# Design review: an antibody Fv against elongation factor 1-beta

The binder covers a patch of strands on elongation factor 1-beta from Candidatus Pacearchaeota, together with both ends of the target chain. This surface mixes hydrophobic side chains, exposed backbone and basic residues.

Target sequence: MIIAQLKVMPSSPEDDLTKIESNVTKKLEELEAKLHKNERQPIAFGLNALIFTILWPDKRSLDIVEEEIAKIDNVQSAEIIDARRAVG

Starting design: VH: QVQLQQSGPEVVKPGASVKMSCKASGYNFTAYNIHWVRQKPGQGLDWIGYILIEFGAADYDEKFKGKATLTSDTSTSTAYMELSSLRSEDTAVYYCARQLEVDPNSSALDYWGQGTLVTVSS VL: DIVMTQSPDSLAVSLGERVTMNCKSSQSLFDSKNQINYLAWYQQKPGQSPKLLIYWASTRASGVPDRFSGSGSGTDFTLTISSVQAEDVAVYYCQQSRSGITFGGGTKLEIK

Computed backbone of the complex, before any changes:
């Protein structure tokens, strides 16, 4: 298994973070990622990064996670900022 | 200090299941992963799988999928392995072992339980 | 799967001798991103559980005597005991963790 952190940036400080989190969580479930937790990280004046910690299969590329999450409404960017193997 | 105390020996008949335990002490149980390793009489070491204690998630070597089930109970700091549909060739010592936590990950096993002997006889 | 091959299967040496034993993997264990080899060595004394000696090919685990050293990279690895002592009678296993976990077949060390 891979333990990964996905950083999601909202398009605007005014975006509904709860709705974005819900849409991202739903998409992660559709991709068969196991969501462990998500956190809000204040960046600047009202803007928050959304950090999702997920478990992902060793042999599947994480690129599809970034691609699919970036398509979600009100998502500026989606980036895997950390990925490590649980074994090896 | 760090200790992994395994449950006692089991003698079972072919077709039975067994569930063995591995009780951890002397460290933060959720911060470390637990692996399981088989050693048949007079033979080498054979990796079964591991459980990510923090996540409650397990993964297995292909030949043990459907044979072994790994679980844990964080309230008692105990890891479990259940082996199903036992055959005579499953007679072995079964070890639990803690994954060394270093960055980057080595996946080396720094502390081992004393082993649980499972004997399958008809 | 990565196959781990150890040699020799067994050896007998006199006390104080230098001993080397070898471990070969069917695929490279080197991770160029982290600059490490995913190779560990274990000692299993008769009637006991395995004990970690070396990880990352050459790093001694805590409490392991200086006479034990690991070397090698890629597919070829060596465990060296600089001066064998009576308590070193054991089977020695290598382990890869580059792709899953696979152990070598072991090298048995005896004192003659």
């Amino acid at each position: 298994m891979i333990i990964a952190q996905l950083k999601v940036m909202p398009s605007s400080p005014e975006d509904d973070l709860t709705k974005i989190e819900s849409n991202v969580t739903k998409k992660l479930e559709e991709l068969e990622a196991k969501l462990h937790k998500n956190e809000r990280q204040p960046i600047a004046f009202g803007l928050n990064a959304l950090i999702f910690t997920i478990l992902w299969p060793d042999k599947r590329s994480l690129d599809i996670v970034e691609e699919e999450i970036a398509k979600i409404d009100n998502v500026q960017s989606a980036e895997i900022i950390d990925a490590r193997r649980a074994v090896g | 200090q760090v200790q992994l105390q395994q449950s006692g020996p089991e003698v079972v008949k072919p077709g039975a299941s067994v569930k063995m335990s591995c009780k951890a002490s002397g460290y933060n149980f959720t911060a470390y992963n637990i692996h399981w390793v088989r050693q048949k009489p007079g033979q080498g070491l054979d990796w079964i799988g591991y459980i990510l204690i923090e996540f409650g998630a397990a993964d297995y070597d292909e030949k043990f999928k459907g044979k072994a089930t790994l679980t844990s109970d964080t309230s008692t700091s105990t890891a479990y392995m259940e082996l199903s549909s036992l055959r005579s060739e499953d007679t072995a010592v079964y070890y639990c072992a803690r994954q060394l936590e270093v960055d980057p990950n080595s996946s080396a096993l720094d502390y081992w339980g004393q082993g649980t002997l499972v004997t399958v006889s008809s | 799967d990565i196959v781990m091959t150890q040699s020799p299967d067994s050896l007998a040496v006199s006390l104080g001798e230098r001993v080397t034993m070898n471990c070969k993997s069917s695929q490279s264990l080197f991770d160029s991103k982290n600059q490490i080899n995913y190779l560990a060595w274990y000692q299993q004394k008769p009637g006991q559980s395995p004990k970690l000696l070396i990880y990352w090919a050459s790093t001694r685990a805590s409490g392991v005597p200086d006479r034990f050293s690991g070397s090698g990279s890629g597919t070829d690895f060596t465990l060296t005991i600089s001066s064998v002592q009576a308590e070193d009678v054991a089977v020695y296993y290598c382990q890869q963790s580059r792709s899953g976990i696979t152990f070598g077949g072991g090298t048995k060390l005896e004192i003659k």

All structures here are modeled, so every effect on binding is a prediction rather than a measurement. Numbering is sequential along each chain, and binder residues are labeled VH or VL.

At the start, VH Tyr50, Leu52 and Phe55 in CDR-H2 together cover target Met1, Ile3, His36, Leu55, Ala86 and Val87. CDR-H3 and VL meet the target's tail, Arg85 to Gly88. Each step is compared with the baseline, the best design so far.

## Step 1: VL 98

VL arginine 98, which grazes target Arg85, changes to glutamate. The replacement is predicted to enhance affinity and enters the baseline. Glutamate forms a salt bridge with Arg85 and hydrogen-bonds to it through its own backbone. Turning a like-charge pair into an attractive one probably explains the gain.

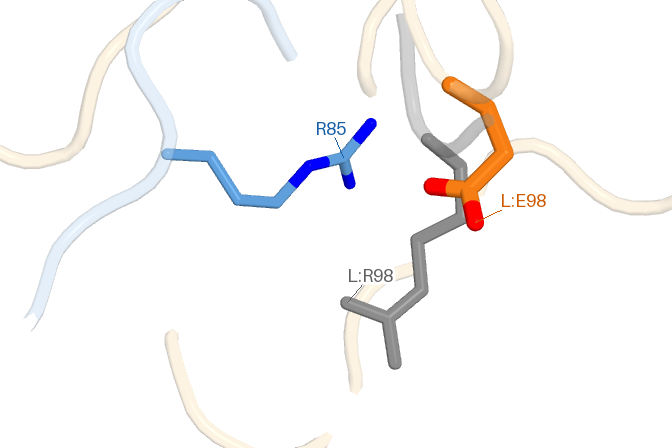
VL arginine 98 to glutamate beside target Arg85, with the old side chain gray, the new one orange and the target blue. Each close-up shows one of several predicted models, with close polar atoms joined by dashes; the text counts only contacts that most of the models share.

## Step 2: VH 52

VH leucine 52, resting against target Met1, Leu55 and Ala86, changes to aspartate. Predicted binding favors the baseline by a wide margin. The variant cannot be placed reliably, plausibly because a charged group is costly to bury among hydrophobic neighbors.

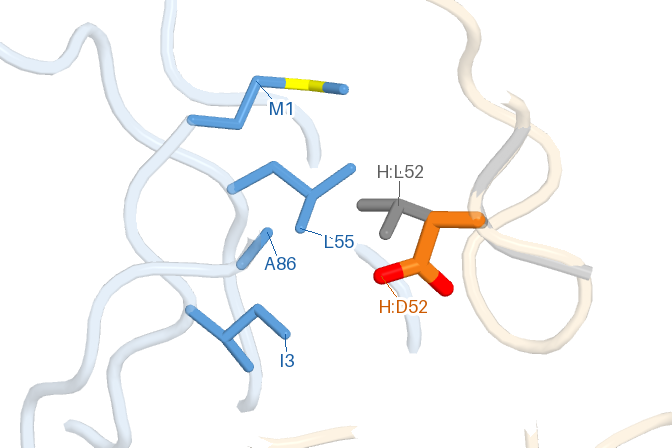
VH leucine 52 to aspartate, overlaid on the earlier pose with target Met1, Ile3, Leu55 and Ala86.

## Step 3: VH 59

VH aspartate 59, in marginal contact with target Met1, changes to threonine. Relative to the baseline, the modeled interaction is much weaker, and no dependable pose emerges. Removing a negative charge near target Asp58 might seem helpful, and the contacts do not explain the loss.

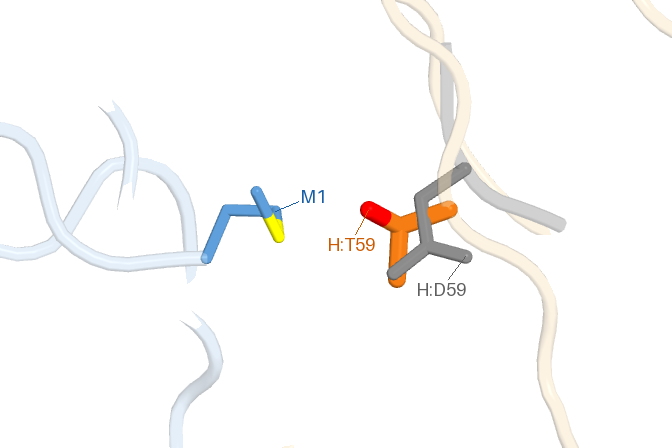
VH aspartate 59 to threonine beside target Met1.

## Step 4: VH 50 and VL 97

This step changes VH tyrosine 50 to tryptophan and VL serine 97 to lysine. The tyrosine hydrogen-bonds to the target's Met1 backbone and lies against Met1, Ala86 and Val87, while the serine skims the tail. The pair sharply reduces predicted affinity and is dropped. The pose is uncertain, and either replacement could be responsible.

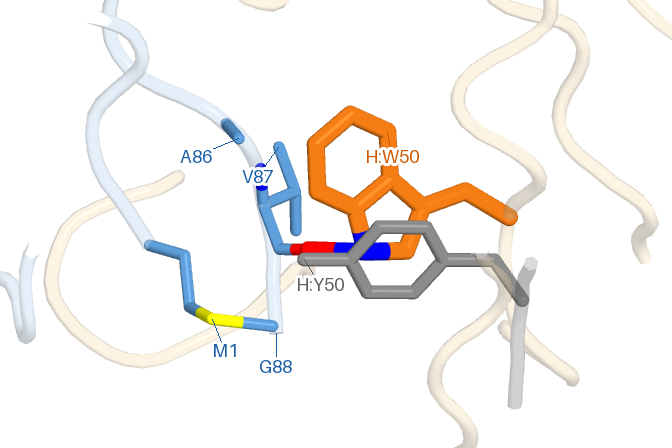
VH tyrosine 50 to tryptophan with target Met1, Ala86, Val87 and Gly88.

## Step 5: VH 50

VH tyrosine 50 to tryptophan now comes alone, at the same site against target Met1, Ala86 and Val87. The baseline holds a large predicted advantage. Again there is no trustworthy pose, so tryptophan suffices to do the damage, probably because it is bulkier and lacks the hydroxyl.

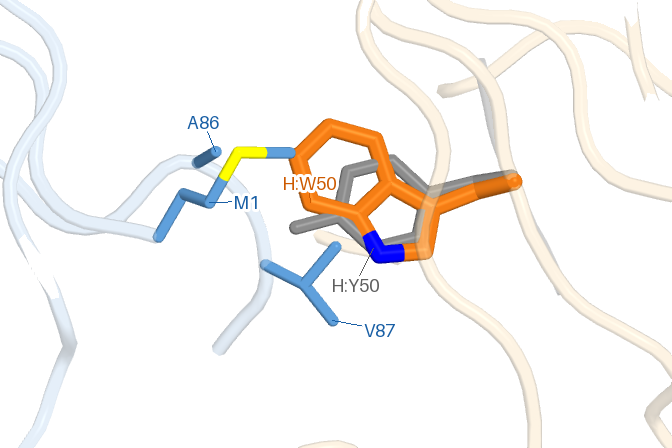
VH tyrosine 50 to tryptophan, overlaid on the earlier pose with target Met1, Ala86 and Val87.

## Step 6: VL 38

VL tyrosine 38, which lies against target Gly88, changes to leucine. This makes the computed interaction stronger, and leucine is carried forward. It touches the same glycine, so the contacts offer no clear reason, though a smaller side chain may fit the chain end more comfortably.

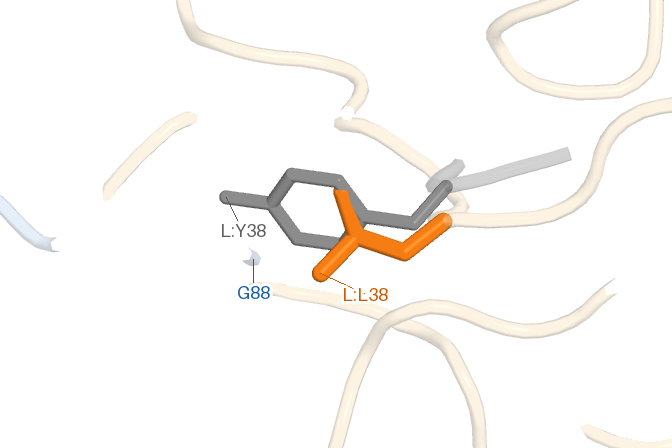
VL tyrosine 38 to leucine beside target Gly88.

## Step 7: VL 101

VL isoleucine 101, in contact with target Val87, changes to tyrosine. The replacement greatly reduces predicted affinity. Tyrosine still reaches Val87, but VH Tyr50, Phe55 and Ser107 lose their packing against target Ala86, Thr53 and Val87, respectively. The large ring probably nudges the target out of place.

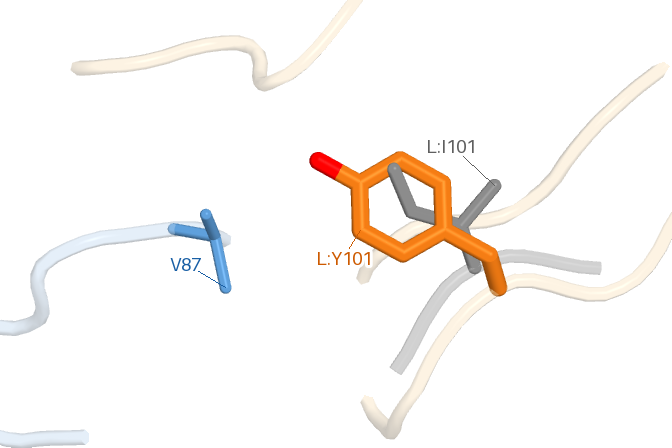
VL isoleucine 101 to tyrosine beside target Val87.

## Step 8: VH 50 and 55

VH tyrosine 50 to asparagine is paired with VH phenylalanine 55 to aspartate. The tyrosine bridges the target's chain ends, and the phenylalanine covers target Ile3, His36, Thr53 and Leu55. The prediction heavily favors the baseline. No convincing pose appears, plausibly because short polar groups cannot replace two aromatic surfaces.

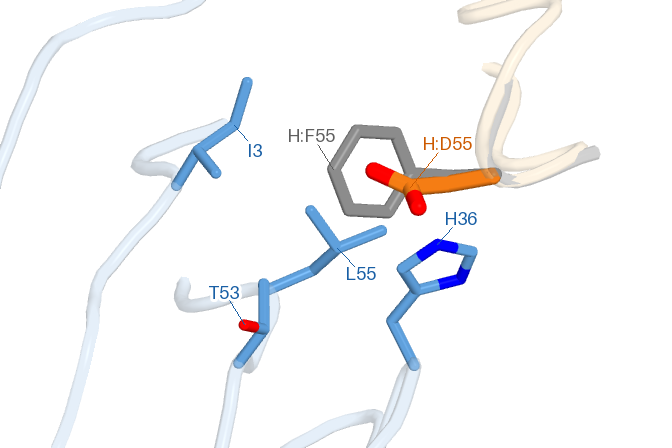
VH phenylalanine 55 to aspartate, overlaid on the earlier pose with target Ile3, His36, Thr53 and Leu55.

## Step 9: VH 55 and 99

VH phenylalanine 55, on that same strand patch, changes to tyrosine, and VH glutamine 99, hydrogen-bonded to the target's Ala86 backbone, changes to arginine. The modeled interaction is weaker than the baseline's.

The new tyrosine keeps the patch except target Thr53. Arginine bonds to the backbone of target Val87 and Gly88. Although contacts form elsewhere with target Gly88 and Lys34, VH Tyr50 loses its hold on Met1 and Ala86, which may outweigh them.

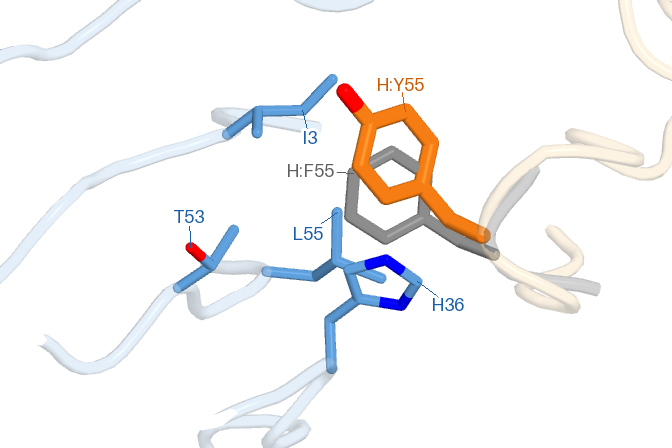
VH phenylalanine 55 to tyrosine with target Ile3, His36, Thr53 and Leu55.

## Step 10: VH 50

VH tyrosine 50, the link between target Met1 and the tail, changes to asparagine alone. Predicted affinity falls steeply, and the pose is unresolved. Asparagine is probably too short to span both chain ends. This could account for step 8, leaving the effect of aspartate at VH 55 unknown.

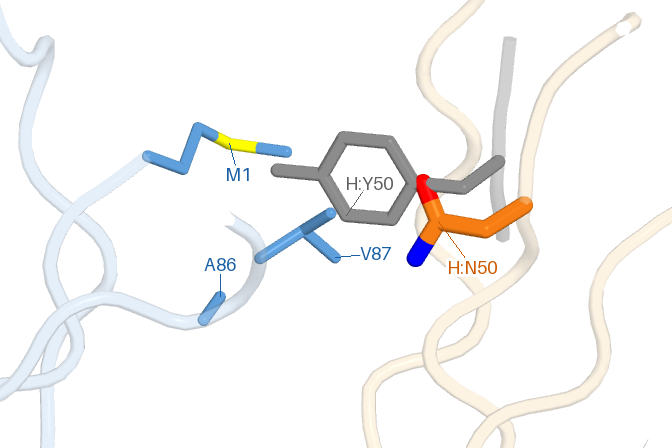
VH tyrosine 50 to asparagine with target Met1, Ala86 and Val87.

## Step 11: VH 107

VH serine 107, which touches target Val87 and hydrogen-bonds to the Gly88 backbone, changes to isoleucine. In computed binding, the baseline is far ahead. The variant has no reliable placement, perhaps because isoleucine removes the hydroxyl and adds bulk beside the tail.

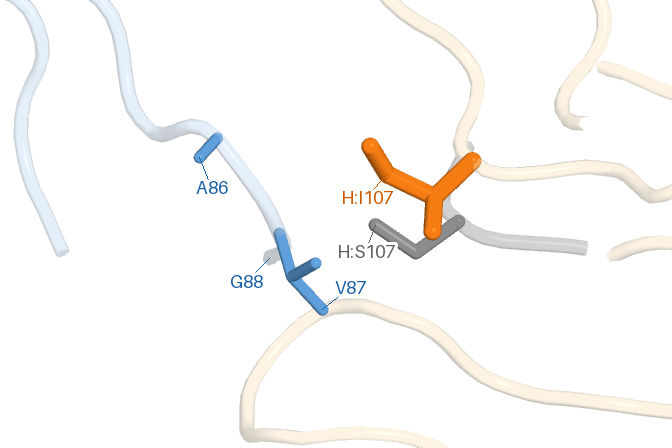
VH serine 107 to isoleucine with target Ala86, Val87 and Gly88.

## Step 12: VH 50 and VL 38

VH tyrosine 50, bonded to the target's Met1 backbone, changes to phenylalanine, and VL leucine 38, against target Gly88, changes to isoleucine. Together they make the predicted interaction much weaker. Phenylalanine keeps target Ala86 and Val87 but loses Met1, while isoleucine only brushes Gly88. The missing hydroxyl is a likely cause, consistent with the other VH 50 variants, but isoleucine may contribute.

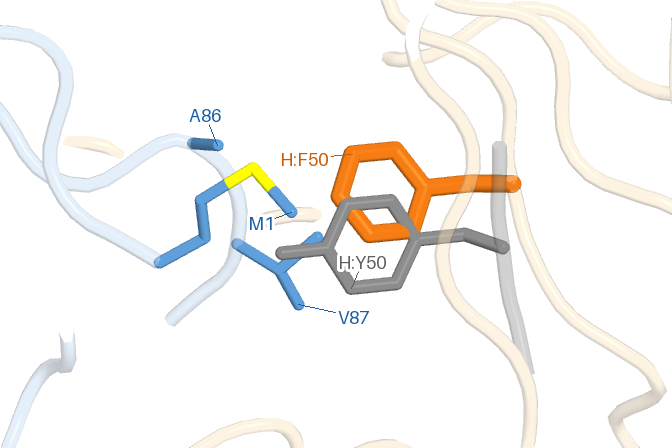
VH tyrosine 50 to phenylalanine with target Met1, Ala86 and Val87.

## Step 13: VH 99 and 105

VH glutamine 99 to arginine accompanies VH asparagine 105 to proline. Both old residues hydrogen-bond to the target's backbone at Ala86, and the asparagine also at Arg85. The pair reduces predicted affinity.

The pose shifts, with both new residues against target Val87 and arginine bonded to the Gly88 backbone. As in step 9, VH Tyr50 trades target Met1 and Ala86 for Gly88. This implicates the shared arginine, although it is not tested alone.

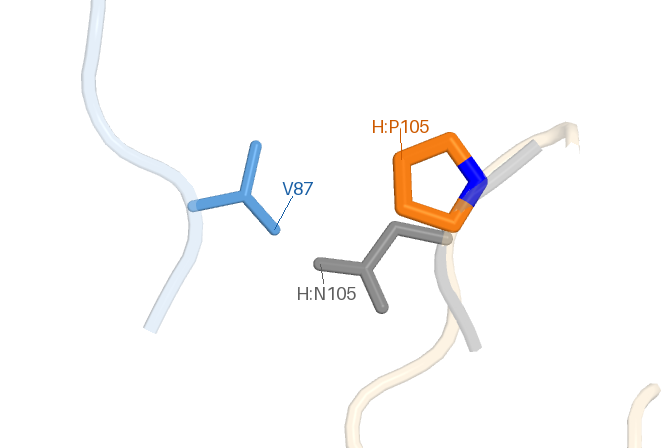
VH asparagine 105 to proline beside target Val87, with the old binder overlaid on the new pose.

## Step 14: VH 54 and VL 33

VH glutamate 54 changes to serine and VL lysine 33 to histidine. The old residues only skim target His36 and Ala83, respectively. The predicted advantage lies strongly with the baseline. Serine's backbone bonds to His36, histidine makes no lasting contact, and VH Phe55 loses target Thr53. These small changes do not explain so large a loss.

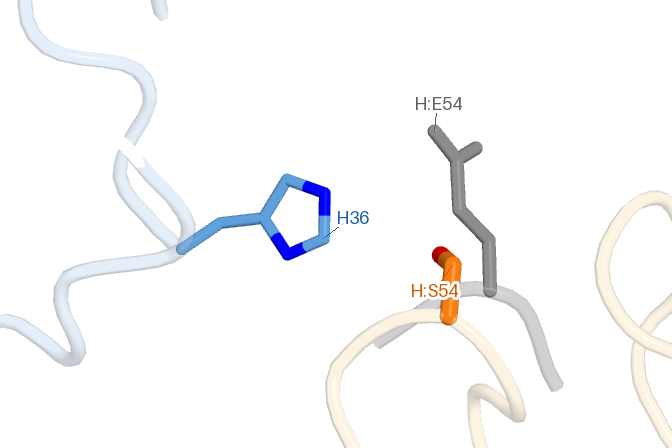
VH glutamate 54 to serine beside target His36.

## Step 15: VL 38 and 61

VL leucine 38, against target Gly88, changes to arginine, and VL alanine 61, which has no stable target contact, changes to histidine. The computed interaction is weaker than the baseline's. Arginine retains Gly88 but brings positive charge near target Arg85. Since histidine stays unengaged, repulsion is the likelier explanation.

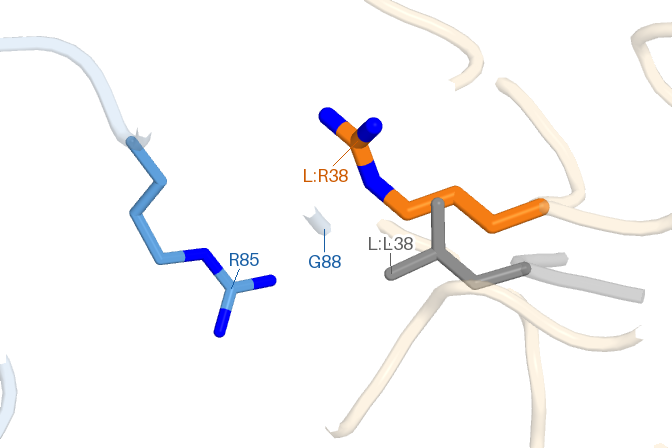
VL leucine 38 to arginine with target Arg85 and Gly88.

## Step 16: VH 55 and 56

VH phenylalanine 55, over target Ile3, His36, Thr53 and Leu55, changes to tyrosine, and VH glycine 56, grazing target Lys34, changes to aspartate. The pair enhances predicted affinity, and both enter the baseline.

Tyrosine gives up Thr53 but hydrogen-bonds to target Arg84, and both new residues bond to Lys34 through their backbones. VH Leu52 trades target Leu55 for Ile3, and VH Asp59 settles against target Met1. The added polar bonds and an acidic group near a lysine may both help, so the credit belongs to the pair.

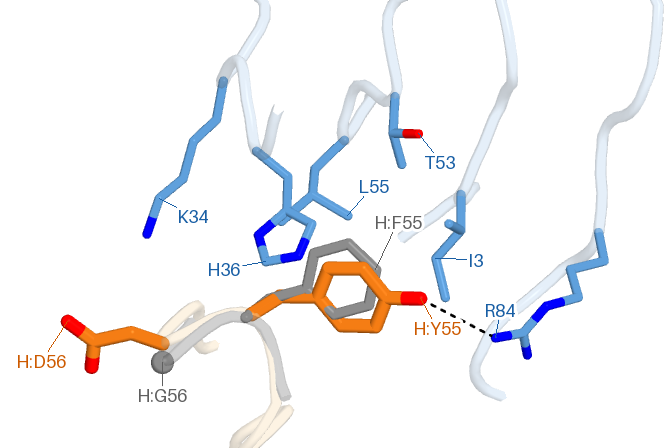
VH phenylalanine 55 to tyrosine and glycine 56 to aspartate with target Ile3, Lys34, His36, Thr53, Leu55 and Arg84.

## Step 17: VH 107

VH serine 107, touching target Val87 and bonded to the Gly88 backbone, changes to aspartate. Modeled binding greatly favors the baseline. Aspartate keeps both contacts, but VH Asp59 loses target Met1 and VL Leu38 loses Gly88. Taken with the isoleucine result, this suggests a site suited to something small and neutral.

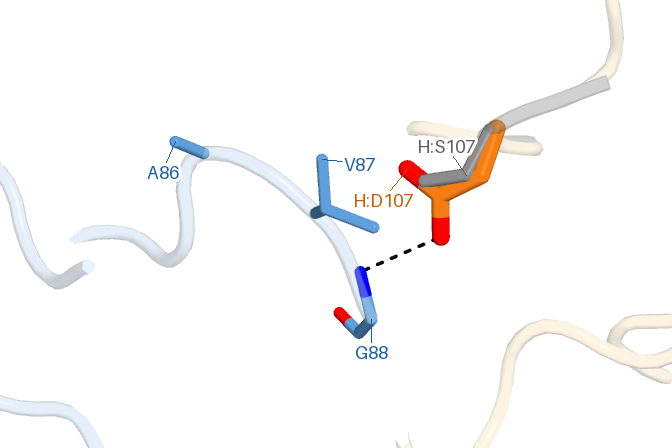
VH serine 107 to aspartate with target Ala86, Val87 and Gly88.

## Step 18: VH 99 and VL 101

VH glutamine 99, bonded to the target's Ala86 backbone, changes to methionine, and VL isoleucine 101, against target Val87, changes to valine. The predicted interaction is about as strong as before, so the baseline stays.

Methionine rests on Val87, which valine now hardly reaches. VH Asn105 and Ser107 lose their bonds to target Ala86 and Gly88, respectively, while VH Asn105 and Ser106 gain contacts with Gly88. Gains and losses appear to cancel.

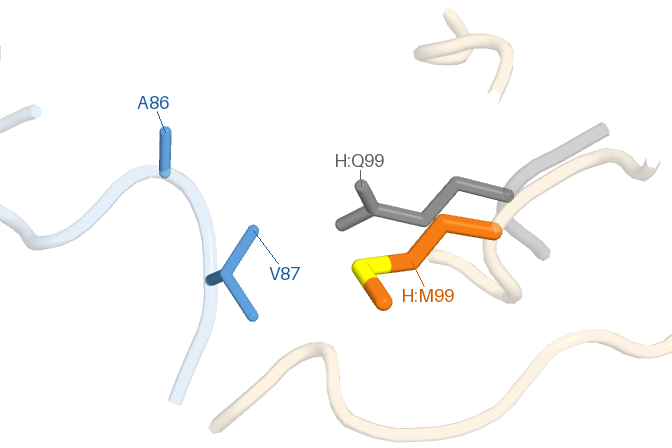
VH glutamine 99 to methionine with target Ala86 and Val87.

## The resulting design

The best design comes from step 16. It carries VL arginine 98 to glutamate, VL tyrosine 38 to leucine, VH phenylalanine 55 to tyrosine and VH glycine 56 to aspartate. Its predicted binding is far better than the starting design's, with moderate confidence in the modeled interface.

Final design: VH: QVQLQQSGPEVVKPGASVKMSCKASGYNFTAYNIHWVRQKPGQGLDWIGYILIEYDAADYDEKFKGKATLTSDTSTSTAYMELSSLRSEDTAVYYCARQLEVDPNSSALDYWGQGTLVTVSS VL: DIVMTQSPDSLAVSLGERVTMNCKSSQSLFDSKNQINLLAWYQQKPGQSPKLLIYWASTRASGVPDRFSGSGSGTDFTLTISSVQAEDVAVYYCQQSESGITFGGGTKLEIK

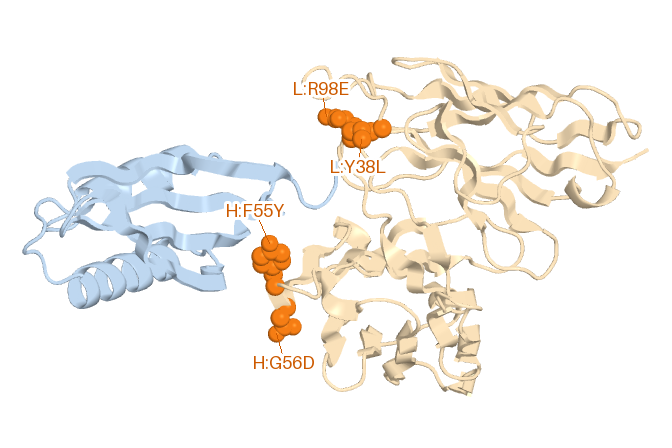
The whole final complex, with the target pale blue, the binder pale orange and side chains that differ from the start as orange spheres.

## What this target wants from a binder

The predictions favor holding both ends of the target chain at once. Tyrosine at VH 50 does this, supplying a ring against target Met1, Ala86 and Val87 and a hydrogen bond to the Met1 backbone. Beside it, they favor hydrophobic leucine at VH 52 and the pairing of VH Tyr55 with Asp56, which covers the strands and engages target Lys34 and Arg84.

Along the tail, they favor glutamate at VL 98 opposite target Arg85, leucine at VL 38 against Gly88, and a modest aliphatic side chain at VL 101 near Val87. Neutral polar residues at VH 99, 105 and 107 suit the exposed backbone, although methionine at VH 99 is tolerated alongside valine at VL 101.

The models argue against replacing VH Tyr50, putting aspartate at VH 52, enlarging VH 107 or adding a ring at VL 101. Arginine at VH 99 or VL 38 also looks unfavorable, though only paired replacements support this. VH Asp59, VH Glu54 and VL Lys33 are safest kept, since variants that alter them lose much predicted affinity for reasons the contacts leave unclear.